The surface this nanobody covers is a short helix, with neighbouring strands and loops, on a bacterial AMP-binding enzyme (possibly just one domain of it). The nanobody's CDR2 and framework lie against the helix, while CDR3 reaches across to a strand.

Target: MKIRGFRIELGEIEACLLAAPGVREAAVVARHGQLVGYVVADDEALLAPLRERLQAQLPDYMVPARLMRLERMPLTPNRKLDRKALPEPQLQVRVREHV

Starting binder: QVQLVESGGGLVQAGDSLRLSCAASGLTFSDYSMGWFRQAPGREREFVASIGSSGFTVYGTDSVKGRFAISRDNAKNTMYLQMNSLKPEDTAVYYCAAWEDGYYDYDAAYWGQGTQVTVSS

The predicted pose of the binder on its target:
């Protein structure tokens, strides 16, 4: 996959995520020209250090700005990862919930 | 508005202890993960420790893990970093950060302004 003139192997990013302690599953997609990572992981406290791990091992253009923790990966009827069903990271700016 | 304010830094001798605090306002503290990062002059900011809303803890390196302890008090909206057996290599500005459970957007995380820790030999 090419993003802004760089060839990007999403599997390399996914492998770095999976190598981290506490990460059981990982998927990376490109959306709107940006990388988004999804993990099934023990706790949300792991998300910031996961990004740090990627920054230490990968070129800057391969590091997702956004990581989302899922309880489980969405699956197709054939029990394969359903990348189209991954939640959209719609919040580009932190949105405070209000009554 | 959200504010994170660090305190507890200072100048200490090698082997001493310090406790850093990060007081949070303007957010529902129990819904956030919190973390400590540090940046020494001429170096990139590095992860030190984090703690989830459930109390789950993560430490950056084995050296930190054996000497530092992260904790939180949701009743006081405050996160702490107990730093023991301090070394000159721990000299840095220490920043607290907060992000929502389940989602980390580097550009949308909240950051404090930092507190200086200086460890002399």
């Amino acid at each position: 996959m090419k993003i802004r003139g760089f060839r990007i192997e999403l599997g390399e990013i996914e492998a770095c995520l999976l190598a981290a302690p506490g990460v059981r599953e990982a998927a990376v997609v490109a959306r709107h020209g940006q990388l988004v990572g999804y993990v099934v992981a023990d706790d949300e406290a792991l998300l910031a250090p996961l990004r740090e791990r990627l920054q230490a091992q990968l070129p800057d253009y391969m590091v997702p700005a956004r990581l989302m923790r899922l309880e489980r990966m969405p699956l197709t009827p054939n029990r394969k990862l359903d990348r189209k069903a991954l939640p959209e990271p719609q919040l580009q700016v932190r949105v405070r919930e209000h009554v | 508005q959200v504010q994170l304010v660090e305190s507890g830094g200072g100048l200490v001798q090698a082997g001493d202890s310090l406790r850093l605090s990060c007081a949070a306002s303007g957010l529902t503290f129990s819904d956030y993960s919190m973390g400590w990062f540090r940046q020494a002059p001429g170096r990139e900011r590095e992860f030190v420790a984090s703690i989830g809303s459930s109390g789950f803890t993560v430490y950056g390196t084995d050296s930190v893990k054996g000497r530092f302890a992260i904790s939180r008090d949701n009743a006081k909206n405050t996160m702490y970093l107990q730093m023991n057996s301090l070394k000159p290599e721990d000299t840095a500005v220490y920043y607290c950060a907060a992000w929502e459970d389940g989602y980390y957007d580097y550009d949308a995380a909240y950051w404090g302004q930092g507190t200086q820790v200086t460890v002399s030999s």

All structures and outcomes here are computed at the binding interface, and none is measured. Numbering runs sequentially along each chain. Every mutation is in the binder, and each mutant is built from and compared with the incumbent, the best design so far.

What does E100I do? This CDR3 glutamate has no lasting contact with the target.

Prediction: The mutant is expected to be a stronger binder and becomes the incumbent. I100 makes no lasting contact either, so the contacts leave the gain unexplained. Shedding a negative charge near an acidic surface may help.

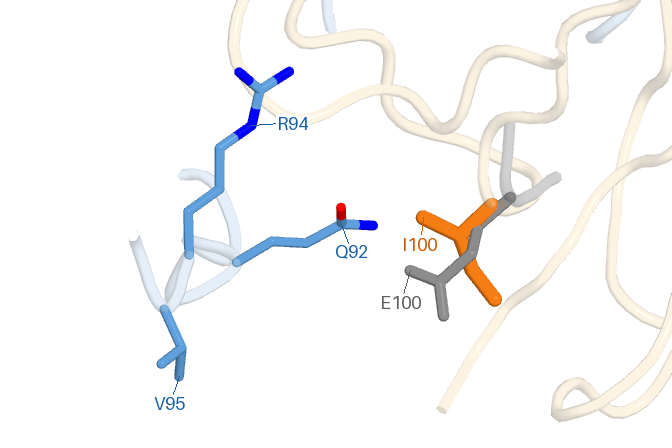
E100I with target Q92, R94 and V95, showing the old side chain in gray, the new one in orange and target residues in blue. These views use one predicted model apiece and draw its polar contacts as dashes; the discussion ignores those that don't recur across predictions.

How does A108S fare? A108, also in CDR3, stays clear of the target.

Prediction: The mutation is predicted to be harmless, but brings no gain and is not kept. Serine only grazes target Q92, probably too lightly to matter.

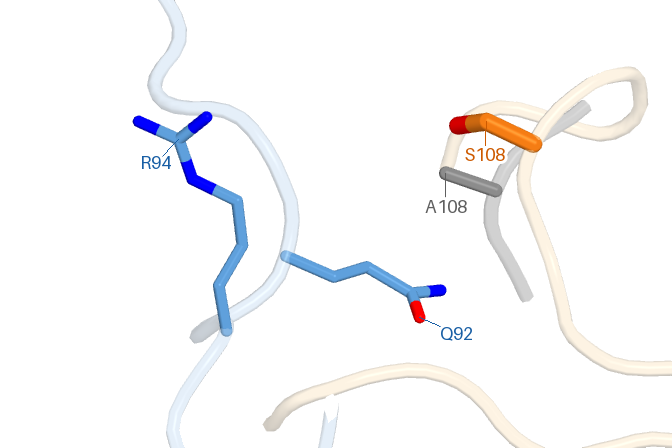
A108S with target Q92 and R94.

What about S33N, S54G, D105G and A108F together? S33 in CDR1 brushes target E44 and A45, and S54 in CDR2 hydrogen-bonds to target D43. In CDR3, D105 rests against target R66 and A108 is free.

Prediction: A much weaker binder is expected, with no reliable placement on the target. The glycines remove two contacting side chains, though no single mutation can be blamed.

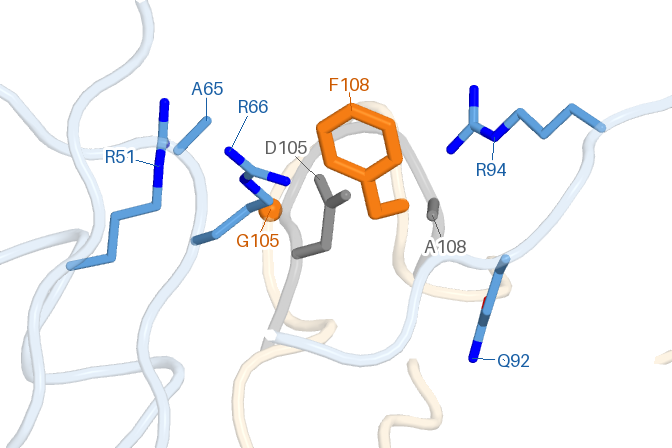
A108F and D105G overlaid on the incumbent's pose, with target R66, Q92 and R94.

And S54N? The serine hydrogen-bonds to target D43.

Prediction: This is predicted to be harmful. Asparagine loses the bond and finds no other partner. It can donate hydrogen bonds too, but its longer reach probably suits this spot less well.

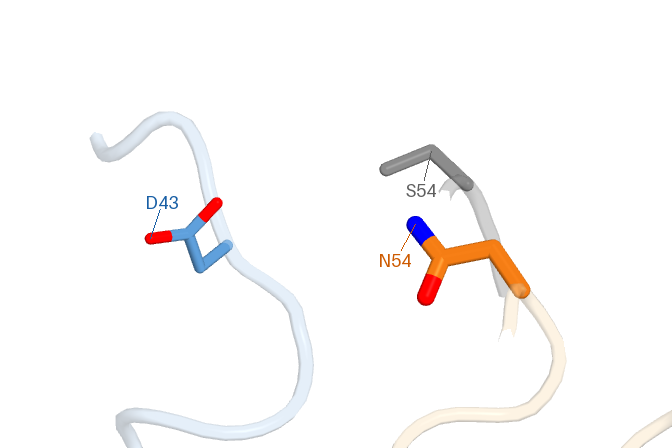
S54N with target D43.

What follows from S50A, G102M, Y104P and A108S? S50 in CDR2 hydrogen-bonds to the backbone of target A45. In CDR3, G102 makes backbone bonds to target E44 and R69, Y104 lies against target L47, A48 and R51 while pairing backbones with L67, and A108 touches nothing.

Prediction: The set is predicted to be very harmful, and no dependable complex emerges. Proline, lacking both an aromatic ring and a backbone NH, is one suspect among several.

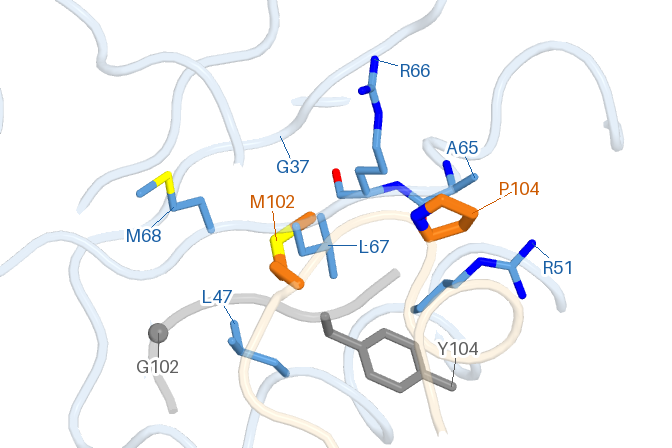
Y104P and G102M overlaid on the incumbent's pose, with target L47, R51 and L67.

How does D107Y compare? This CDR3 aspartate only skims target A65.

Prediction: The mutant is expected to be a stronger binder and takes over as incumbent. Tyrosine settles against target A65, probably covering surface that the short, charged aspartate cannot.

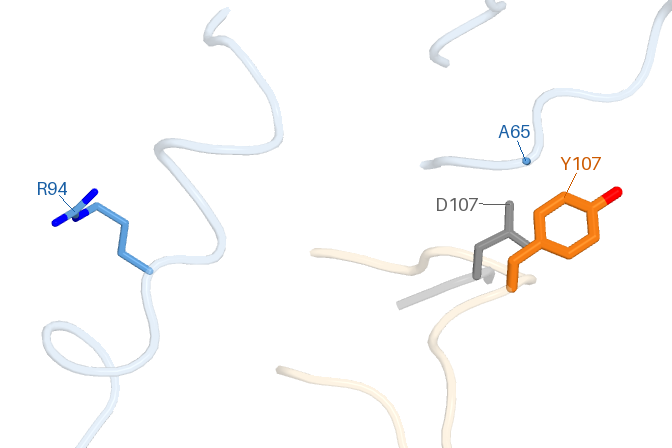
D107Y with target A65 and R94.

What happens with D31A, S50I, D101W and Y104W? D31 in CDR1 has no steady partner, and S50 bonds to target A45. D101 in CDR3 presses against the like-charged target E44, while Y104 contacts target L47, A48, R51 and L67.

Prediction: This mutant is expected to be a far weaker binder, and its position is uncertain. Three larger side chains may overcrowd the interface, but their effects cannot be separated.

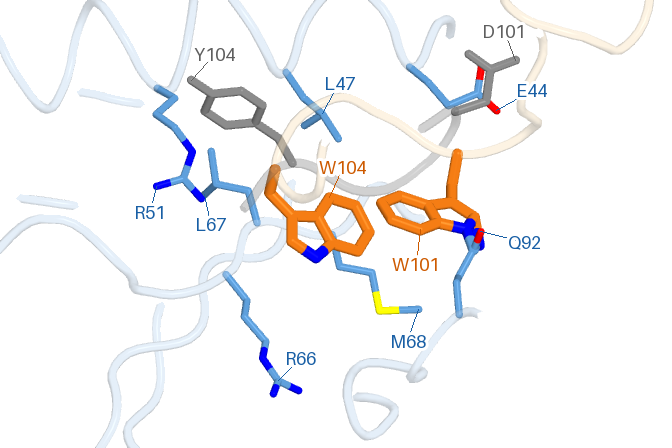
Y104W and D101W with target E44, L47, R51 and L67.

What does S53Y bring? S53, in CDR2, lightly touches target E44 in the incumbent.

Prediction: It is predicted to be very harmful, leaving no well-defined binding arrangement. A light contact need not mean spare room, and the ring may simply not fit.

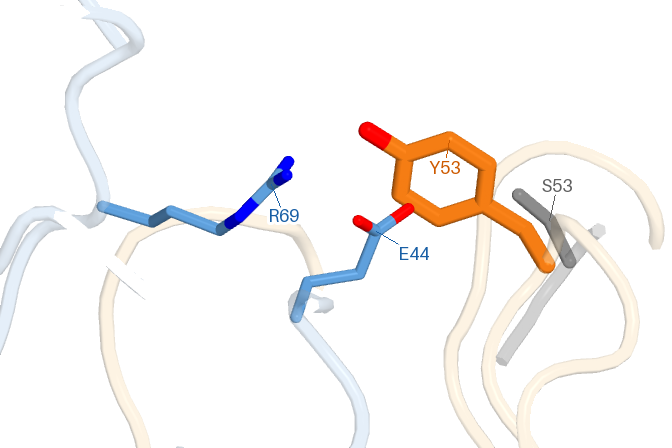
S53Y overlaid on the incumbent's pose, with target E44 and R69.

How about Y103H? This CDR3 tyrosine lies against target R66, M68, P89 and V93.

Prediction: A weaker binder is expected. Histidine contacts target M68 and Q90 but loses the other three partners, and a salt bridge gained between binder D105 and target R66 does not compensate. The largely nonpolar patch probably prefers a more hydrophobic side chain.

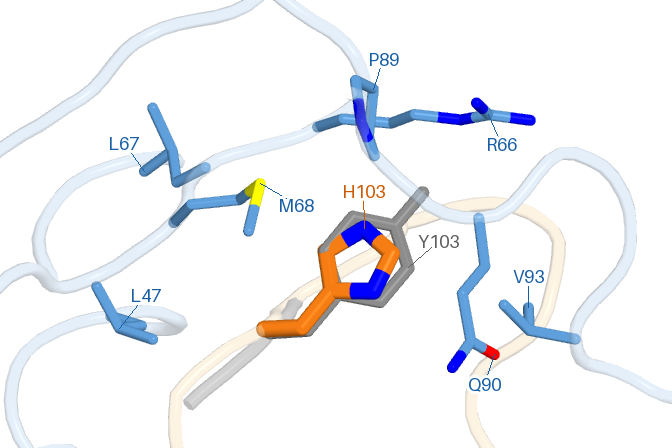
Y103H with target R66, M68, P89, Q90 and V93.

What is the effect of D31Q? D31 has no consistent target contact in the incumbent.

Prediction: The swap is predicted to be harmless, and the incumbent stays. Glutamine finds no partner either, which may explain the tolerance.

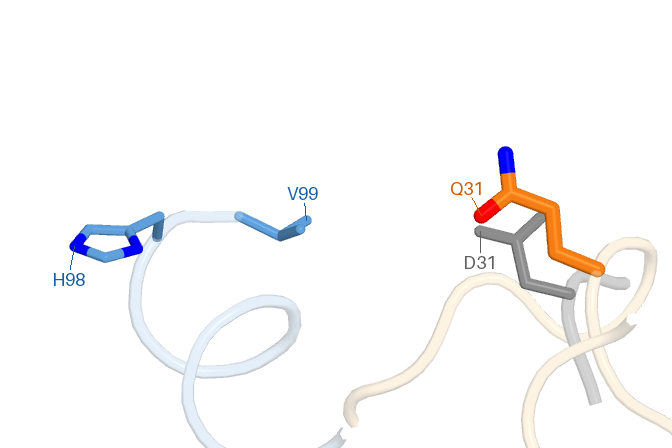
D31Q with target H98 and V99.

How do S33K, S50I, V58W and G102H work together? S33 brushes target E44 and A45, S50 bonds to target A45, V58 in CDR2 rests on target A45 and L46, and G102 pairs backbones with target R69.

Prediction: The combination is predicted to be severely harmful, with no convincing fit. All four residues grow, so crowding is plausible, though the culprit is unknown.

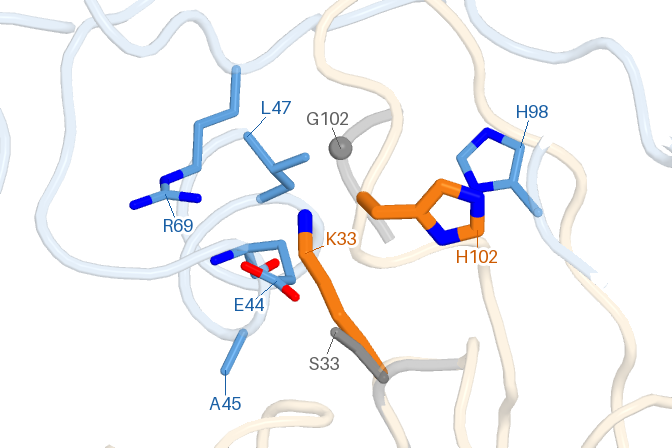
G102H and S33K overlaid on the incumbent's pose, with target E44, A45 and R69.

What comes of S50M, I51M, V58S and Y106N? S50 bonds to target A45, its neighbour I51 grazes that residue, and V58 covers target A45 and L46. Y106 in CDR3 lies against target R51 and pairs backbones with target A65.

Prediction: The mutant is expected to be a much weaker binder. It docks differently: M50 meets target G11, S58 hydrogen-bonds to target E12, N106 brushes target K80 and L81, and M51 has no steady partner. Together the mutations seem to undo the fit to the original site.

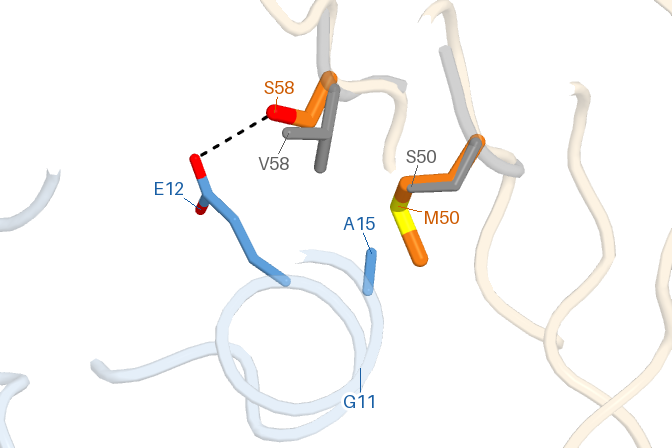
V58S and S50M with target G11, E12 and A15, the incumbent overlaid on the mutant's pose.

And S33H? The serine makes only faint contact with target E44 and A45.

Prediction: This is predicted to be very harmful. The binder shifts, putting H33 against target G11, and binder D101, G102 and Y103 lose their contacts with target E44, R69 and R66, respectively. There is probably too little room for a ring beside the helix.

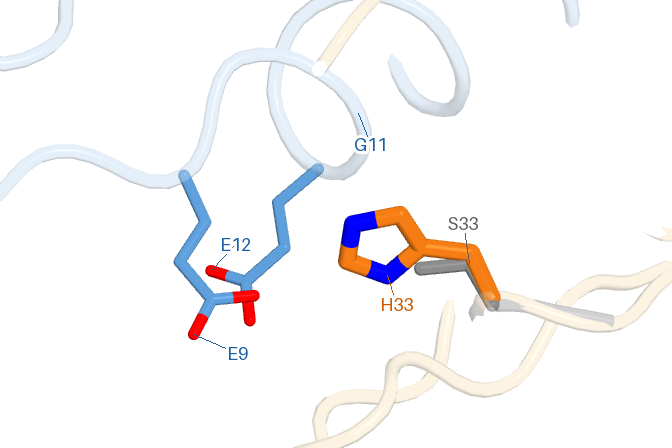
S33H with target E9, G11 and E12, the incumbent overlaid on the mutant's pose.

What does Y104D do? The tyrosine lies against target L47, A48 and R51, and its backbone bonds to target L67.

Prediction: A far weaker binder is expected, with no trustworthy placement. Aspartate could in principle pair with the arginine, but it cannot replace the ring's broad nonpolar contact, which is probably an anchor.

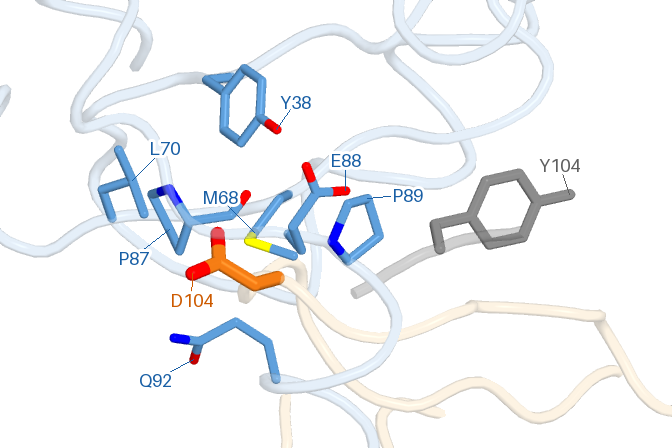
Y104D overlaid on the incumbent's pose, with target M68, P89 and Q92.

How does G52R fare? This CDR2 glycine just reaches target D43 and A45.

Prediction: The mutation is predicted to be highly harmful, and the binder finds no clear seat. Although arginine complements the nearby acids, the position may have no space for it.

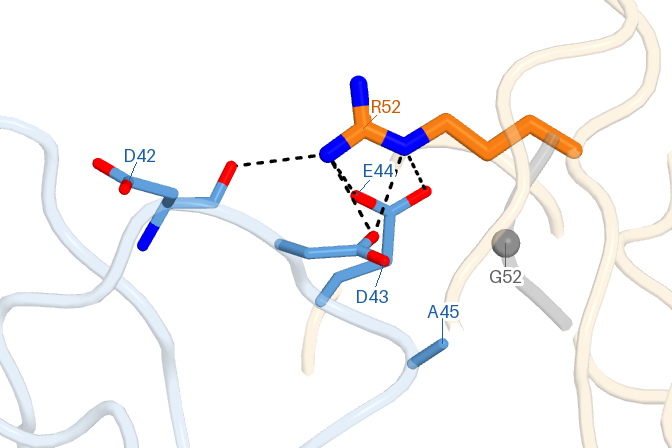
G52R with target D42, D43, E44 and A45.

What about Y103L, Y106D, A108S and A109T, all in CDR3? Y103 contacts target R66, M68, P89 and V93, and Y106 contacts target R51 and A65. Neither alanine has a steady partner.

Prediction: The set is predicted to be helpful, and all four mutations pass to the new incumbent. D106 forms a salt bridge with target R51, L103 lightly touches target L47, R66, L67, M68 and P89, and S108 and T109 remain free. Binder D105 gains a salt bridge with target R66, and binder S33 and F47 settle against target E44 and A48, while binder Y107 leaves target A65. Charge pairing is a plausible reason, but no mutation is isolated.

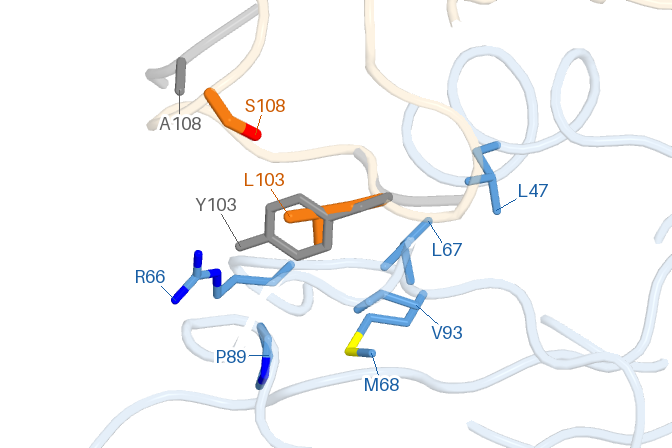
Y103L and A108S with target L47, R66, M68 and P89.

What difference does L103I make? The leucine loosely touches target L47, R66, L67, M68 and P89.

Prediction: It is predicted to be harmless, and leucine stays. Isoleucine sits more firmly on target M68 and P89, while binder S33 and F47 lose their contacts with target E44 and A48. These changes may cancel.

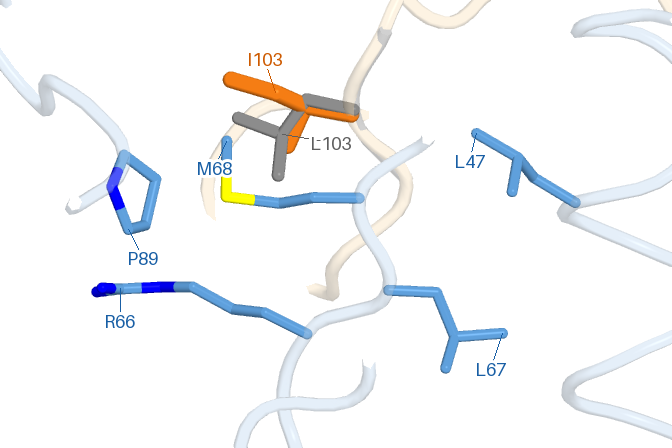
L103I with target L47, R66, L67, M68 and P89.

What happens with D106G? The aspartate forms a salt bridge with target R51.

Prediction: The mutant is expected to be a weaker binder. Glycine merely grazes target A65, and binder F47 loses contact with target A48. The missing salt bridge is the likely cause, perhaps along with a floppier loop.

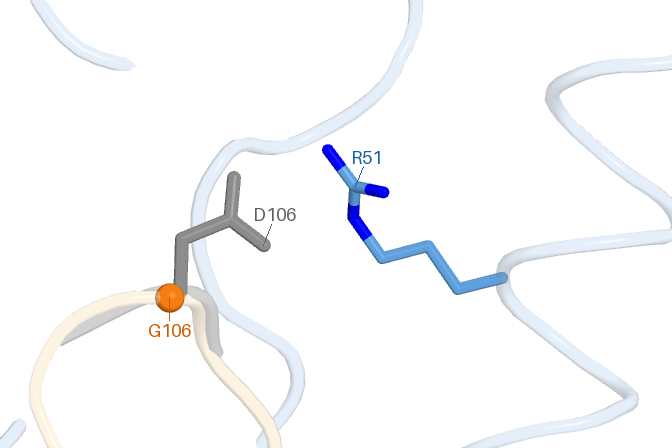
D106G with target R51.

How does D105P compare? D105 rests against target R66 and forms a salt bridge with it.

Prediction: This is predicted to be very harmful, with no credible complex. Proline removes the charge and constrains the backbone next to binder Y104, and either could be responsible.

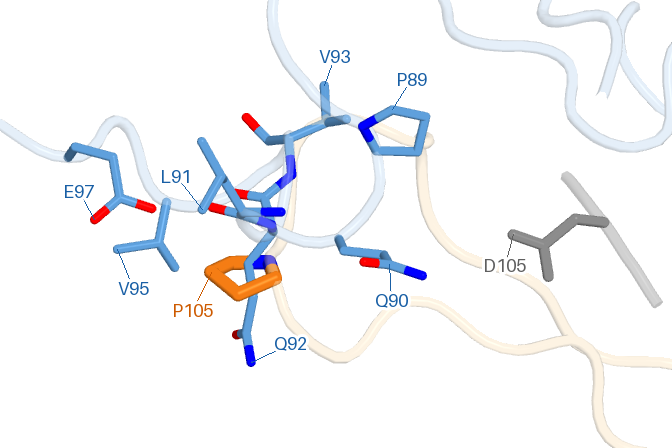
D105P overlaid on the incumbent's pose, with target P89, Q90, Q92 and V93.

The best design overall carries E100I, Y103L, Y106D, D107Y, A108S and A109T, and is expected to be a much stronger binder than the starting nanobody.

Final binder: QVQLVESGGGLVQAGDSLRLSCAASGLTFSDYSMGWFRQAPGREREFVASIGSSGFTVYGTDSVKGRFAISRDNAKNTMYLQMNSLKPEDTAVYYCAAWIDGLYDDYSTYWGQGTQVTVSS

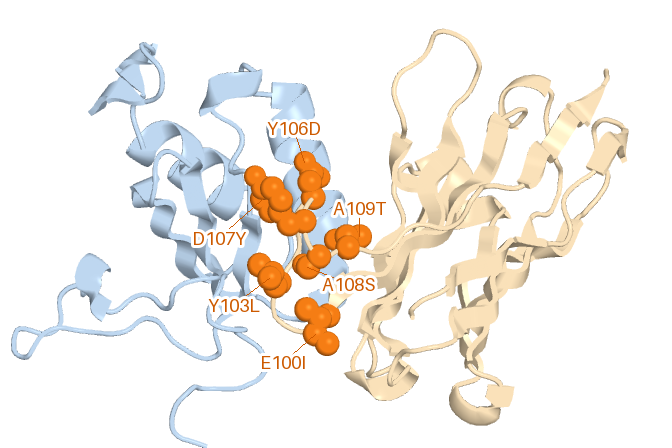
The whole final complex, with the target in pale blue, the binder in pale orange and the mutated side chains as orange spheres.

On this target, the predictions favor a CDR3 that pairs backbones with the strand and anchors against the helix. Binder G102 and Y104 bond to target R69 and L67, while the Y104 ring covers target L47, A48 and R51. Aspartates at binder 105 and 106 suit target R66 and R51. Binder 103 does best with a hydrophobic side chain facing target M68 and P89. Isoleucine is favored over glutamate at binder 100, and tyrosine over aspartate at 107. In the final model, I100 reaches target R94, and Y107 hydrogen-bonds to target Q34 and rests against R66.

Along the helix, binder F47, F56, V58 and W99 provide nonpolar contact, and S50 bonds to the backbone of target A45, though none is tested alone. The predictions favor small residues at binder 33, 52 and 53, and serine at 54 for its bond to target D43. They argue against bulk at those small positions, even with a complementary charge, and against losing the ring at 104, placing proline at 105 or stripping the side chain from 106.